# Editing a nanobody against a DUF4286 domain-containing protein

The target is a DUF4286 domain-containing protein from the FCB group of bacteria.

Target sequence: MGVYIVTINIKRQVEEEWLNWMKEEHIPDIMNAGFFNSYEIFKVVIPDTVSDEAVYQFHYRFNSIDDYYQYAEKAAPEFQRKHSEKFLGKFKASRAILKKID

Starting nanobody (VHH), numbered sequentially along the chain: EVQLVESGGGLVQTGDSLRLSCAASGSISDSYYLAWFRQAPGKQRELVARVRSDDSTRYADFAKVRFTISRDTAKQTVYLQMSSLRPEDTAVYYCAVLRKSRMYWGQGTQVTVSS

Predicted starting complex, target first:
Amino acid sequence: MGVYIVTINIKRQVEEEWLNWMKEEHIPDIMNAGFFNSYEIFKVVIPDTVSDEAVYQFHYRFNSIDDYYQYAEKAAPEFQRKHSEKFLGKFKASRAILKKID
Amino acid sequence: EVQLVESGGGLVQTGDSLRLSCAASGSISDSYYLAWFRQAPGKQRELVARVRSDDSTRYADFAKVRFTISRDTAKQTVYLQMSSLRPEDTAVYYCAVLRKSRMYWGQGTQVTVSS
Repeated sequence: MGVYIVTINIKRQVEEEWLNWMKEEHIPDIMNAGFFNSYEIFKVVIPDTVSDEAVYQFHYRFNSIDDYYQYAEKAAPEFQRKHSEKFLGKFKASRAILKKID
Repeated sequence: EVQLVESGGGLVQTGDSLRLSCAASGSISDSYYLAWFRQAPGKQRELVARVRSDDSTRYADFAKVRFTISRDTAKQTVYLQMSSLRPEDTAVYYCAVLRKSRMYWGQGTQVTVSS
């Protein structure tokens, strides 16, 4: 079991619009692709955000690392492209893949 | 917290129609997505169709013309109407619900299409 984490720095000027689109459109479409069994959304409070950005983490839980690899190969490019097309120049993203140890 | 039970699968011939049903425990009226997936032998599970709470739908390319997803929230049931079935539609079909940030899956119903 593991977690795919997407950390997004989003410009405050579009934060509300972006988060609403994430919740109502983007995340559901990602979940509907069938590689993850649940998700959680966190807003980062520490460390402090830069003045014009907010930072969020999206945690997508998967049962097997193979599910993540299939997502990364078959689905991730399209979802990343859609996000970039809509919010070009307004965000930065980084990713981590975690394996549950205990 | 949500149990899903698929039914309506079976052995049919090429060109036949078949309607799959998915009975849900608990309310599905507050679910964001209701979906059908399928998994053929040796292949990855793939989306067939989904319907949102506002009745908007999305279909995989192979399903756009031949399959119809629908729901009856009063009966807590999701349907997949399949027409013009082909041998390549042979798969286990799964009902799925995205509710409160979690995906729930049924056990699957086998559809076998002979030539």

Every effect reported here rests on a model's assessment of a predicted interface, so structures and outcomes alike are computed, not measured.

## Round 1: S101W

The starting nanobody has no reliable pose on the target, so its contacts cannot be assigned. What happens when its small CDR3 residue S101 becomes tryptophan?

The edit is predicted to weaken binding. The large aromatic ring does not settle the pose, and the starting sequence remains the working design.

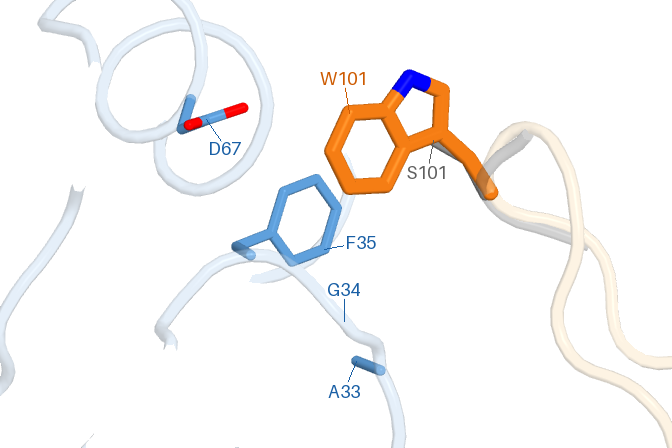
S101W near target A33, G34, F35 and D67, with the old binder overlaid on the new pose; the old side chain is gray, the new one orange and target residues blue. These views use one predicted model apiece and draw its polar contacts as dashes; the text counts only contacts that most of the models share.

## Round 2: L98F

Binder L98, also in CDR3, has no assignable partner. How does phenylalanine, a larger and flatter hydrophobic residue, compare?

It underperforms in silico and is dropped. The pose stays uncertain, leaving no contacts to explain why.

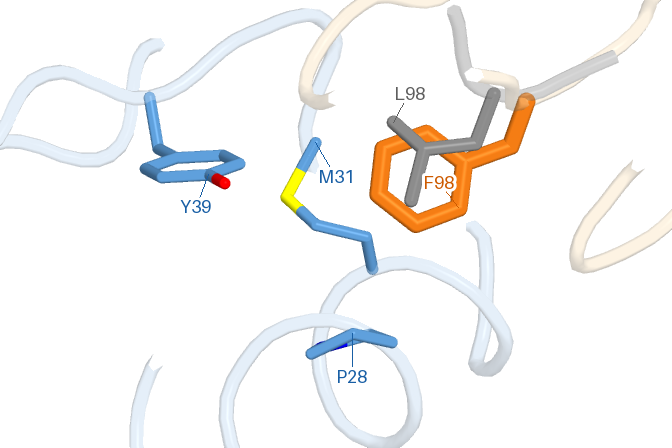
L98F beside target P28, M31 and Y39.

## Round 3: L98V

What if the same leucine, its contacts unknown, becomes the shorter, beta-branched valine?

This variant is predicted to bind more weakly, again without a dependable pose. Leucine stays, and since both a larger and a smaller replacement lose ground, its size or shape may matter.

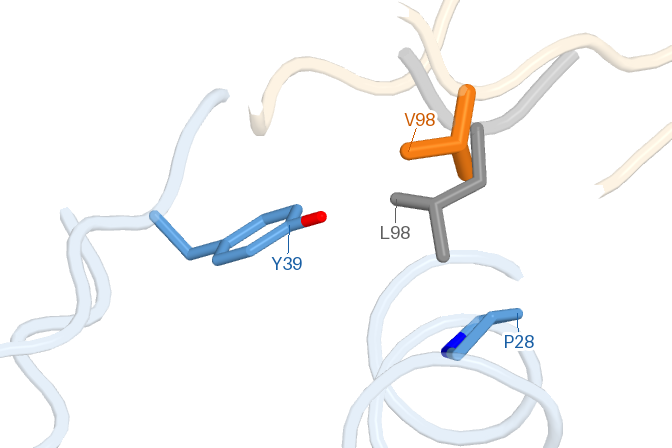
L98V near target P28 and Y39, with the old binder overlaid on the new pose.

## Round 4: A35Y

Binder A35 lies in CDR1 and has no established contact. What follows from exchanging its methyl group for tyrosine's bulky side chain?

The edit is predicted to be harmful, so alanine is kept. Tyrosine may need more room than this site offers, but no clear pose emerges to support that guess.

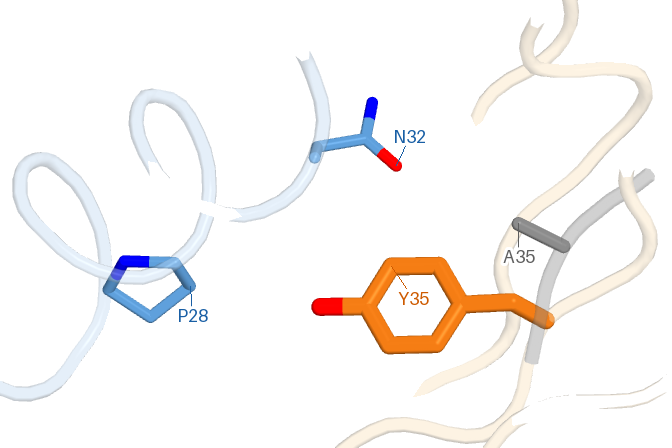
A35Y beside target P28 and N32.

## Round 5: R52F and S101L

Neither R52 in the binder's CDR2 nor S101 in its CDR3 has defined contacts. How does the design fare with hydrophobic phenylalanine and leucine in their respective places?

The pair is predicted to weaken binding and is discarded. The placement remains unresolved, and the two edits' effects cannot be separated.

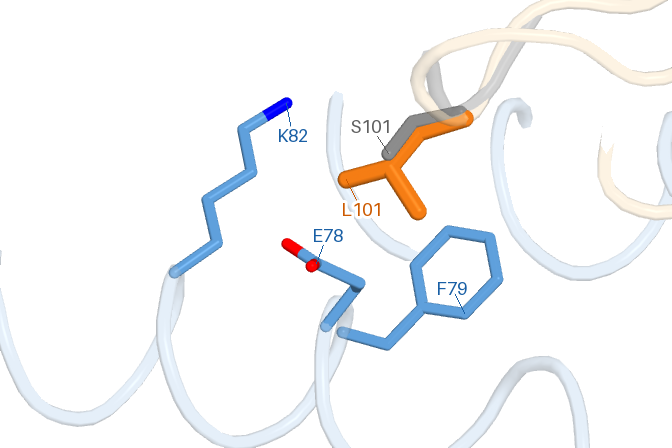
S101L near target E78, F79 and K82, with the old binder overlaid on the new pose.

## Round 6: R50K

Binder R50 is a CDR2 residue with no assignable partner. Does it matter if lysine carries its positive charge instead?

Lysine underperforms in silico, so arginine remains. Its broad guanidinium group may offer something beyond charge, although the pose is too uncertain to show what.

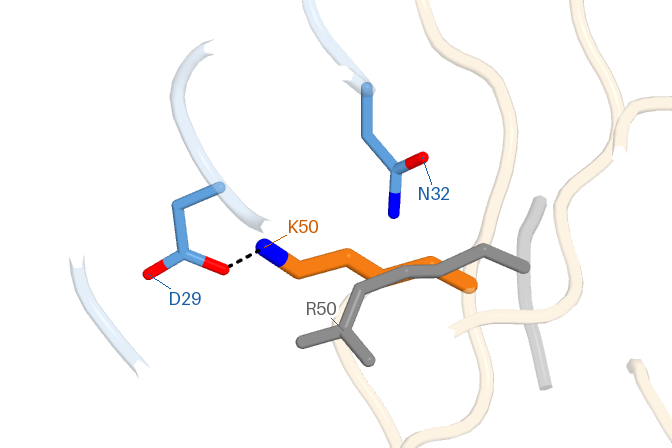
R50K beside target D29 and N32.

## Round 7: K100G and S101Q

The binder's CDR3 neighbors K100 and S101 have no established contacts. What happens when they become glycine and glutamine?

Together they are predicted to strengthen binding, and both enter the working design, which now has a defined pose. Q101 rests against target Y39, a strand residue, and their backbones share a hydrogen bond. G100 makes no lasting contact, but its flexibility may help the loop lie along the strand. Neither edit can be credited alone.

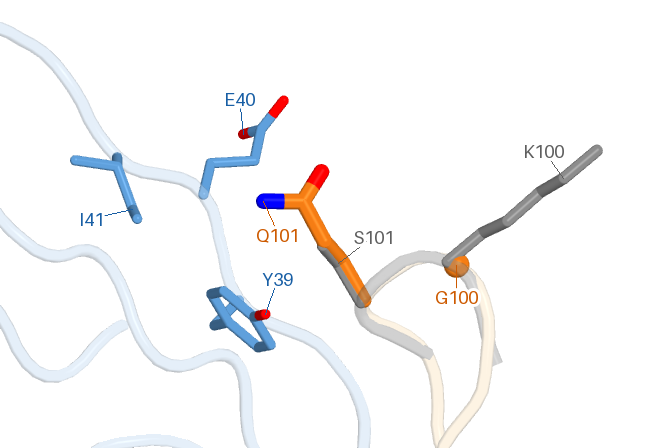
K100G and S101Q beside target Y39, E40 and I41.

## Round 8: M103H

In CDR3, binder M103 lies against target M31 and N37 and forms a backbone hydrogen bond with the latter. How does histidine do here?

It is predicted to bind much more weakly, and M103 stays. The defined pose disappears, perhaps because a rigid polar ring cannot fit against target M31 as a flexible nonpolar chain does.

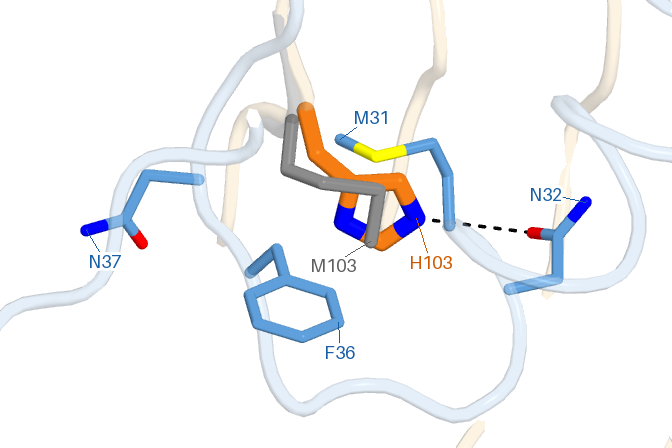
M103H beside target M31, N32, F36 and N37.

## Round 9: R52Y

Binder R52 forms salt bridges with target E25 and D29 and a hydrogen bond to the backbone of target E24. What is the effect of tyrosine?

The edit is predicted to be very harmful and is rejected. No reliable pose survives. This acidic stretch of helix probably favors a positive partner, and neutral tyrosine cannot replace the salt bridges.

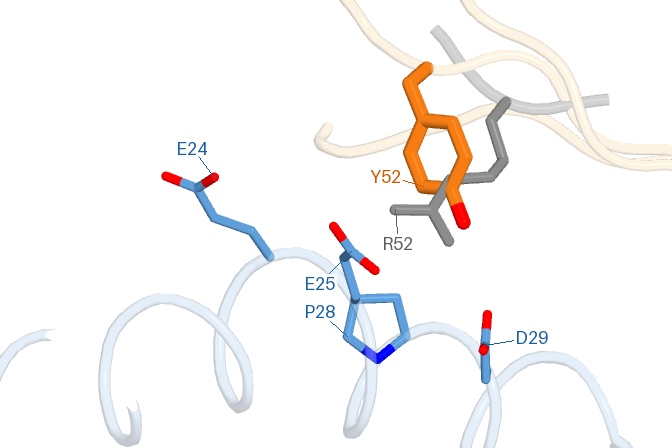
R52Y beside target E24, E25, P28 and D29.

## Round 10: Y33N

Binder Y33, in CDR1, covers target P28, M31 and N32 and hydrogen-bonds to the backbone of the last two. What happens with the much smaller asparagine?

The edit is predicted to be harmless but offers no clear gain, so Y33 stays. N33 touches only target N32. Elsewhere, binder Y32 loses contact with target P28, while binder R58 gains a salt bridge to target E78 that may offset the lost packing.

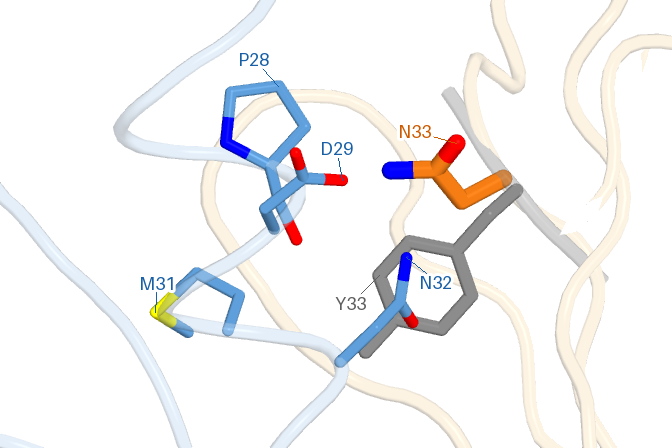
Y33N beside target P28, D29, M31 and N32.

## Round 11: Q101L

Binder Q101 leans on target Y39, with a hydrogen bond joining their backbones. How does leucine, similar in size but nonpolar, compare?

It is predicted to weaken binding sharply, and glutamine is retained. The pose becomes uncertain. Leucine has the same backbone groups, so the difference probably lies in glutamine's polar tip or slimmer shape.

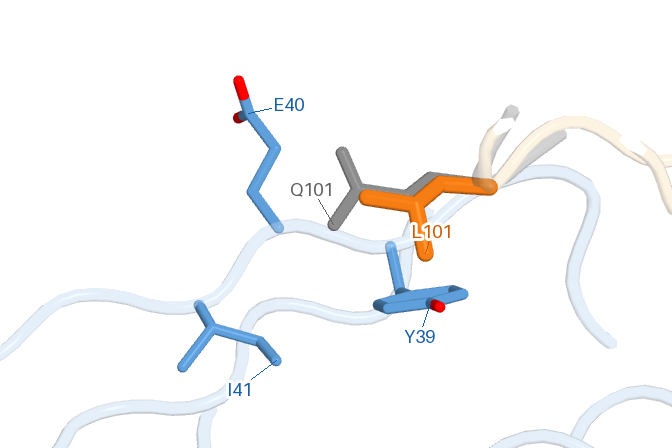
Q101L near target Y39, E40 and I41, with the variant overlaid on the earlier pose.

## Round 12: M103G

Binder M103 contacts target M31 and N37, including a backbone hydrogen bond to N37. What if glycine removes the side chain altogether?

The variant underperforms in silico and is set aside. It has no dependable pose, suggesting that backbone bonding needs the support of side-chain packing here.

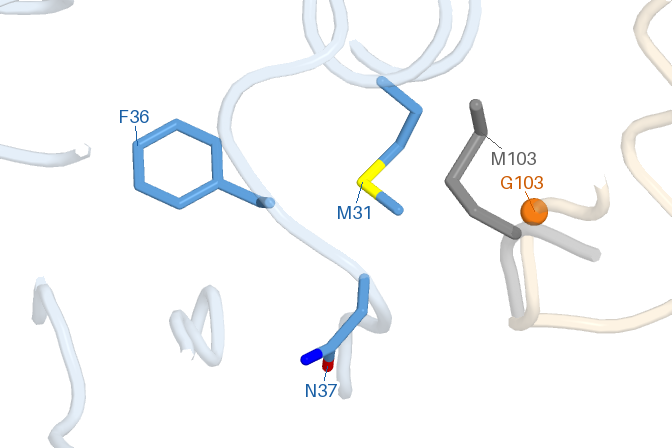
M103G beside target M31, F36 and N37.

## Round 13: M103S

What does small, polar serine do in place of binder M103, which sits against target M31 and N37?

Serine is predicted to be harmful, so methionine remains. The pose is again unresolved. All three replacements lack methionine's long nonpolar chain, a plausible shared cause, and histidine's larger penalty may reflect an awkward fit as well.

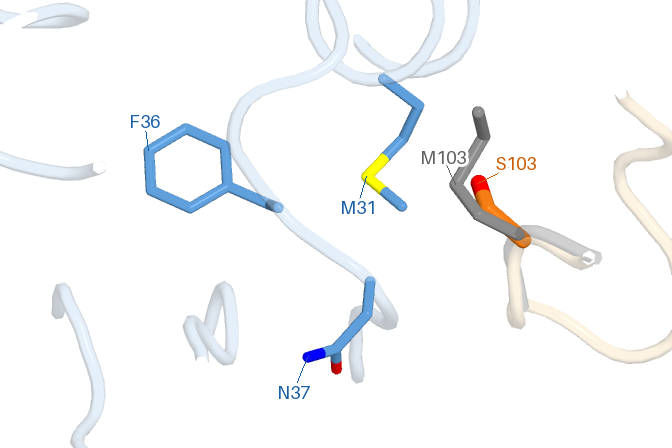
M103S beside target M31, F36 and N37.

## Round 14: Q101H and R102Y

Binder Q101 meets target Y39 through packing and a backbone hydrogen bond, while binder R102 touches target S38. How do histidine and tyrosine, respectively, fare along this strand?

The double variant is predicted to bind more weakly and is not kept. It lacks a clear pose. Adjacent rings may disturb the loop's fit to the strand, though either edit could be responsible.

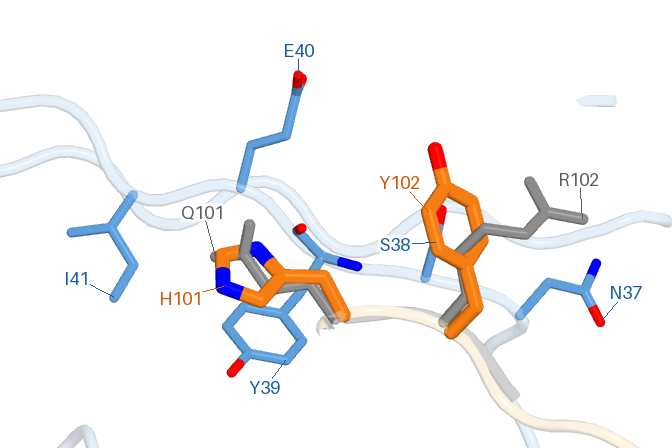
Q101H and R102Y beside target N37, S38, Y39, E40 and I41.

## Round 15: R58W and Q101W

Binder R58, in CDR2, sits near the likewise positive target K82, and binder Q101 pairs with target Y39. What happens when both become tryptophan?

The combination underperforms badly in silico, leaving the working design unchanged. The nanobody can no longer be placed reliably. Losing glutamine may contribute, as with Q101L, but the cost cannot be divided between the edits.

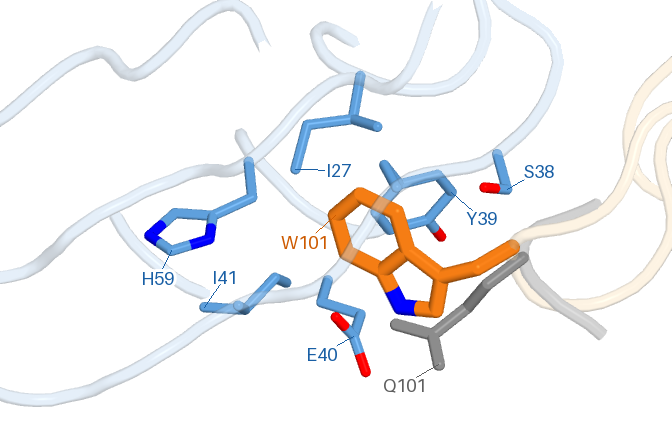
Q101W near target I27, S38, Y39, E40, I41 and H59, with the variant overlaid on the earlier pose.

## Round 16: Y33W

Binder Y33 lies across target P28, M31 and N32, with hydrogen bonds to the backbone of M31 and N32. What does tryptophan's double ring change?

The edit is predicted to strengthen binding greatly and joins the working design. W33 covers the same three residues but hydrogen-bonds to the backbone of target P28 instead. The broader indole probably fits this helix surface more fully, with its NH well placed for the proline's carbonyl. Since asparagine roughly matches tyrosine, size alone seems an incomplete explanation.

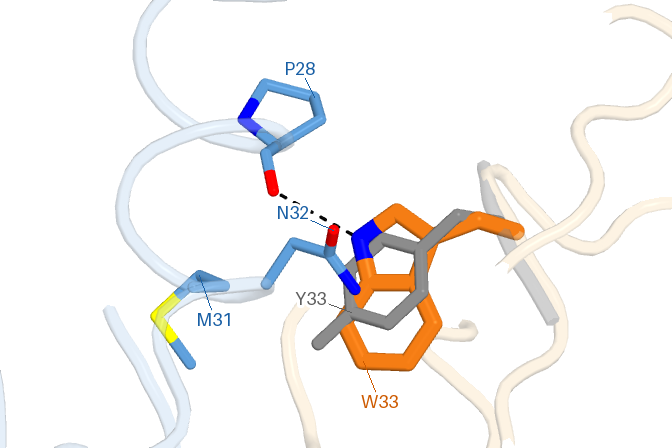
Y33W beside target P28, M31 and N32.

## Round 17: Y32I and L98G

Binder Y32, in CDR1, touches target E24 and P28, while binder L98 touches target P28 and M31. What follows from placing isoleucine at 32 and glycine at 98?

The pair is predicted to be very harmful and is dropped. The pose is lost, possibly because both edits disturb packing around target P28. The earlier losses at position 98 make glycine a suspect, but this round does not isolate it.

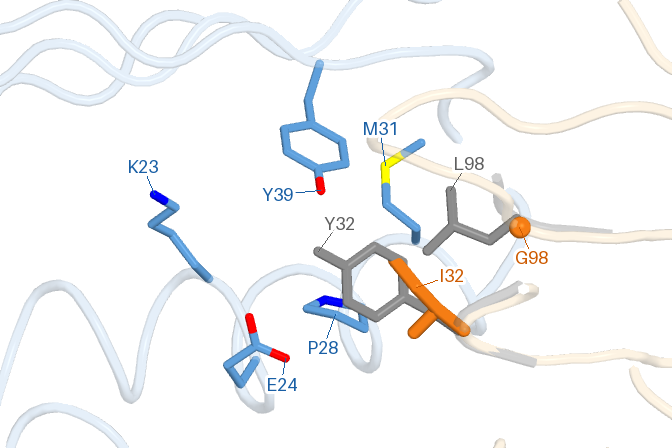
Y32I and L98G near target K23, E24, P28, M31 and Y39, with the variant overlaid on the earlier pose.

## Round 18: R58Q

Binder R58 holds its positive charge close to that of target K82. How does neutral glutamine compare?

The variant is predicted to bind far more weakly, so R58 stays. Q58 has no persistent target contact. These contacts do not explain the loss, since removing a repulsion would be expected to help. Arginine's attraction to acidic target residues may outweigh the nearby lysine.

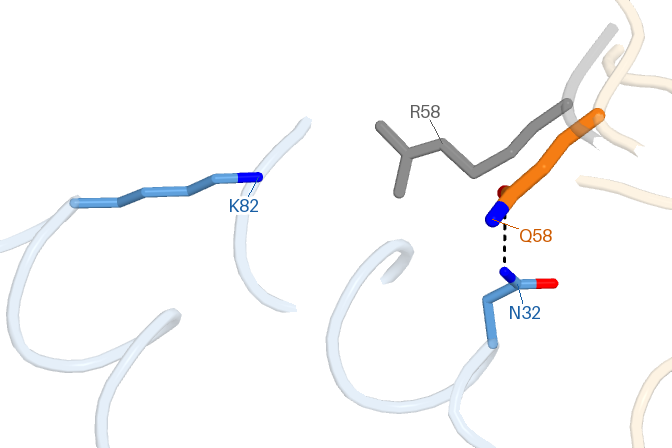
R58Q beside target N32 and K82.

## Round 19: Y32H

Binder Y32 rests against E24 and P28 on the target helix. What is the effect of histidine's smaller aromatic ring?

The variant outperforms the working design in silico and replaces it. H32 keeps the contact with target P28 and loses the one with target E24. A compact ring may sit more comfortably beside binder W33, but the contacts alone do not account for the gain.

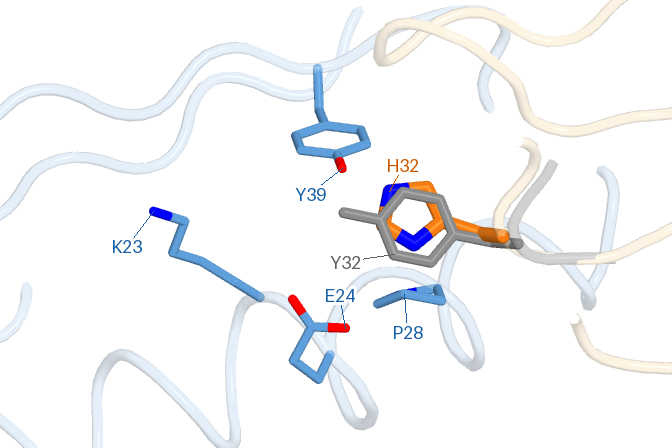
Y32H beside target K23, E24, P28 and Y39.

## What this target wants from a binder

The best design carries Y32H, Y33W, K100G and S101Q. It has a confidently modelled interface and is predicted to bind much more tightly than the starting nanobody.

Final sequence: EVQLVESGGGLVQTGDSLRLSCAASGSISDSHWLAWFRQAPGKQRELVARVRSDDSTRYADFAKVRFTISRDTAKQTVYLQMSSLRPEDTAVYYCAVLRGQRMYWGQGTQVTVSS

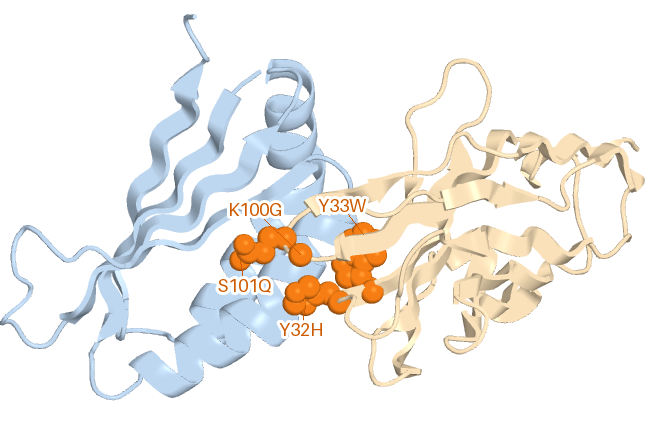
The whole final complex, with the target pale blue, the binder pale orange and the side chains that differ from the start as orange spheres.

On the target's helical patch of P28, M31 and N32, the predictions favor aromatic and aliphatic packing. Tryptophan at binder position 33 gives the largest predicted gain, combining a broad ring with a hydrogen bond to the target backbone. Around it, the preferred binder residues are histidine at 32, leucine at 98 and methionine at 103.

Along the target strand from N37 to Y39, the predictions favor a CDR3 that makes backbone hydrogen bonds through positions 101 and 103. Glutamine is the best residue tried at 101, flanked by G100 and R102, whose separate contributions are untested.

Near the target's acidic residues, the predictions favor the CDR2 arginines. In the final model, binder R52 and R58 both form salt bridges with target D29, which may explain the value of R58 despite target K82, and binder R50 lies against target N32. The binder's framework adds contacts that no edit probes: F37 with target G34, L47 with target N32, and Q44 with target Q70 and K74.

The predictions argue against neutralizing binder R52 or R58, putting leucine or tryptophan at 101, or replacing M103 with a small or polar residue. They also disfavor A35Y, R50K and resizing L98, although those single edits are tested only on a design with no settled pose.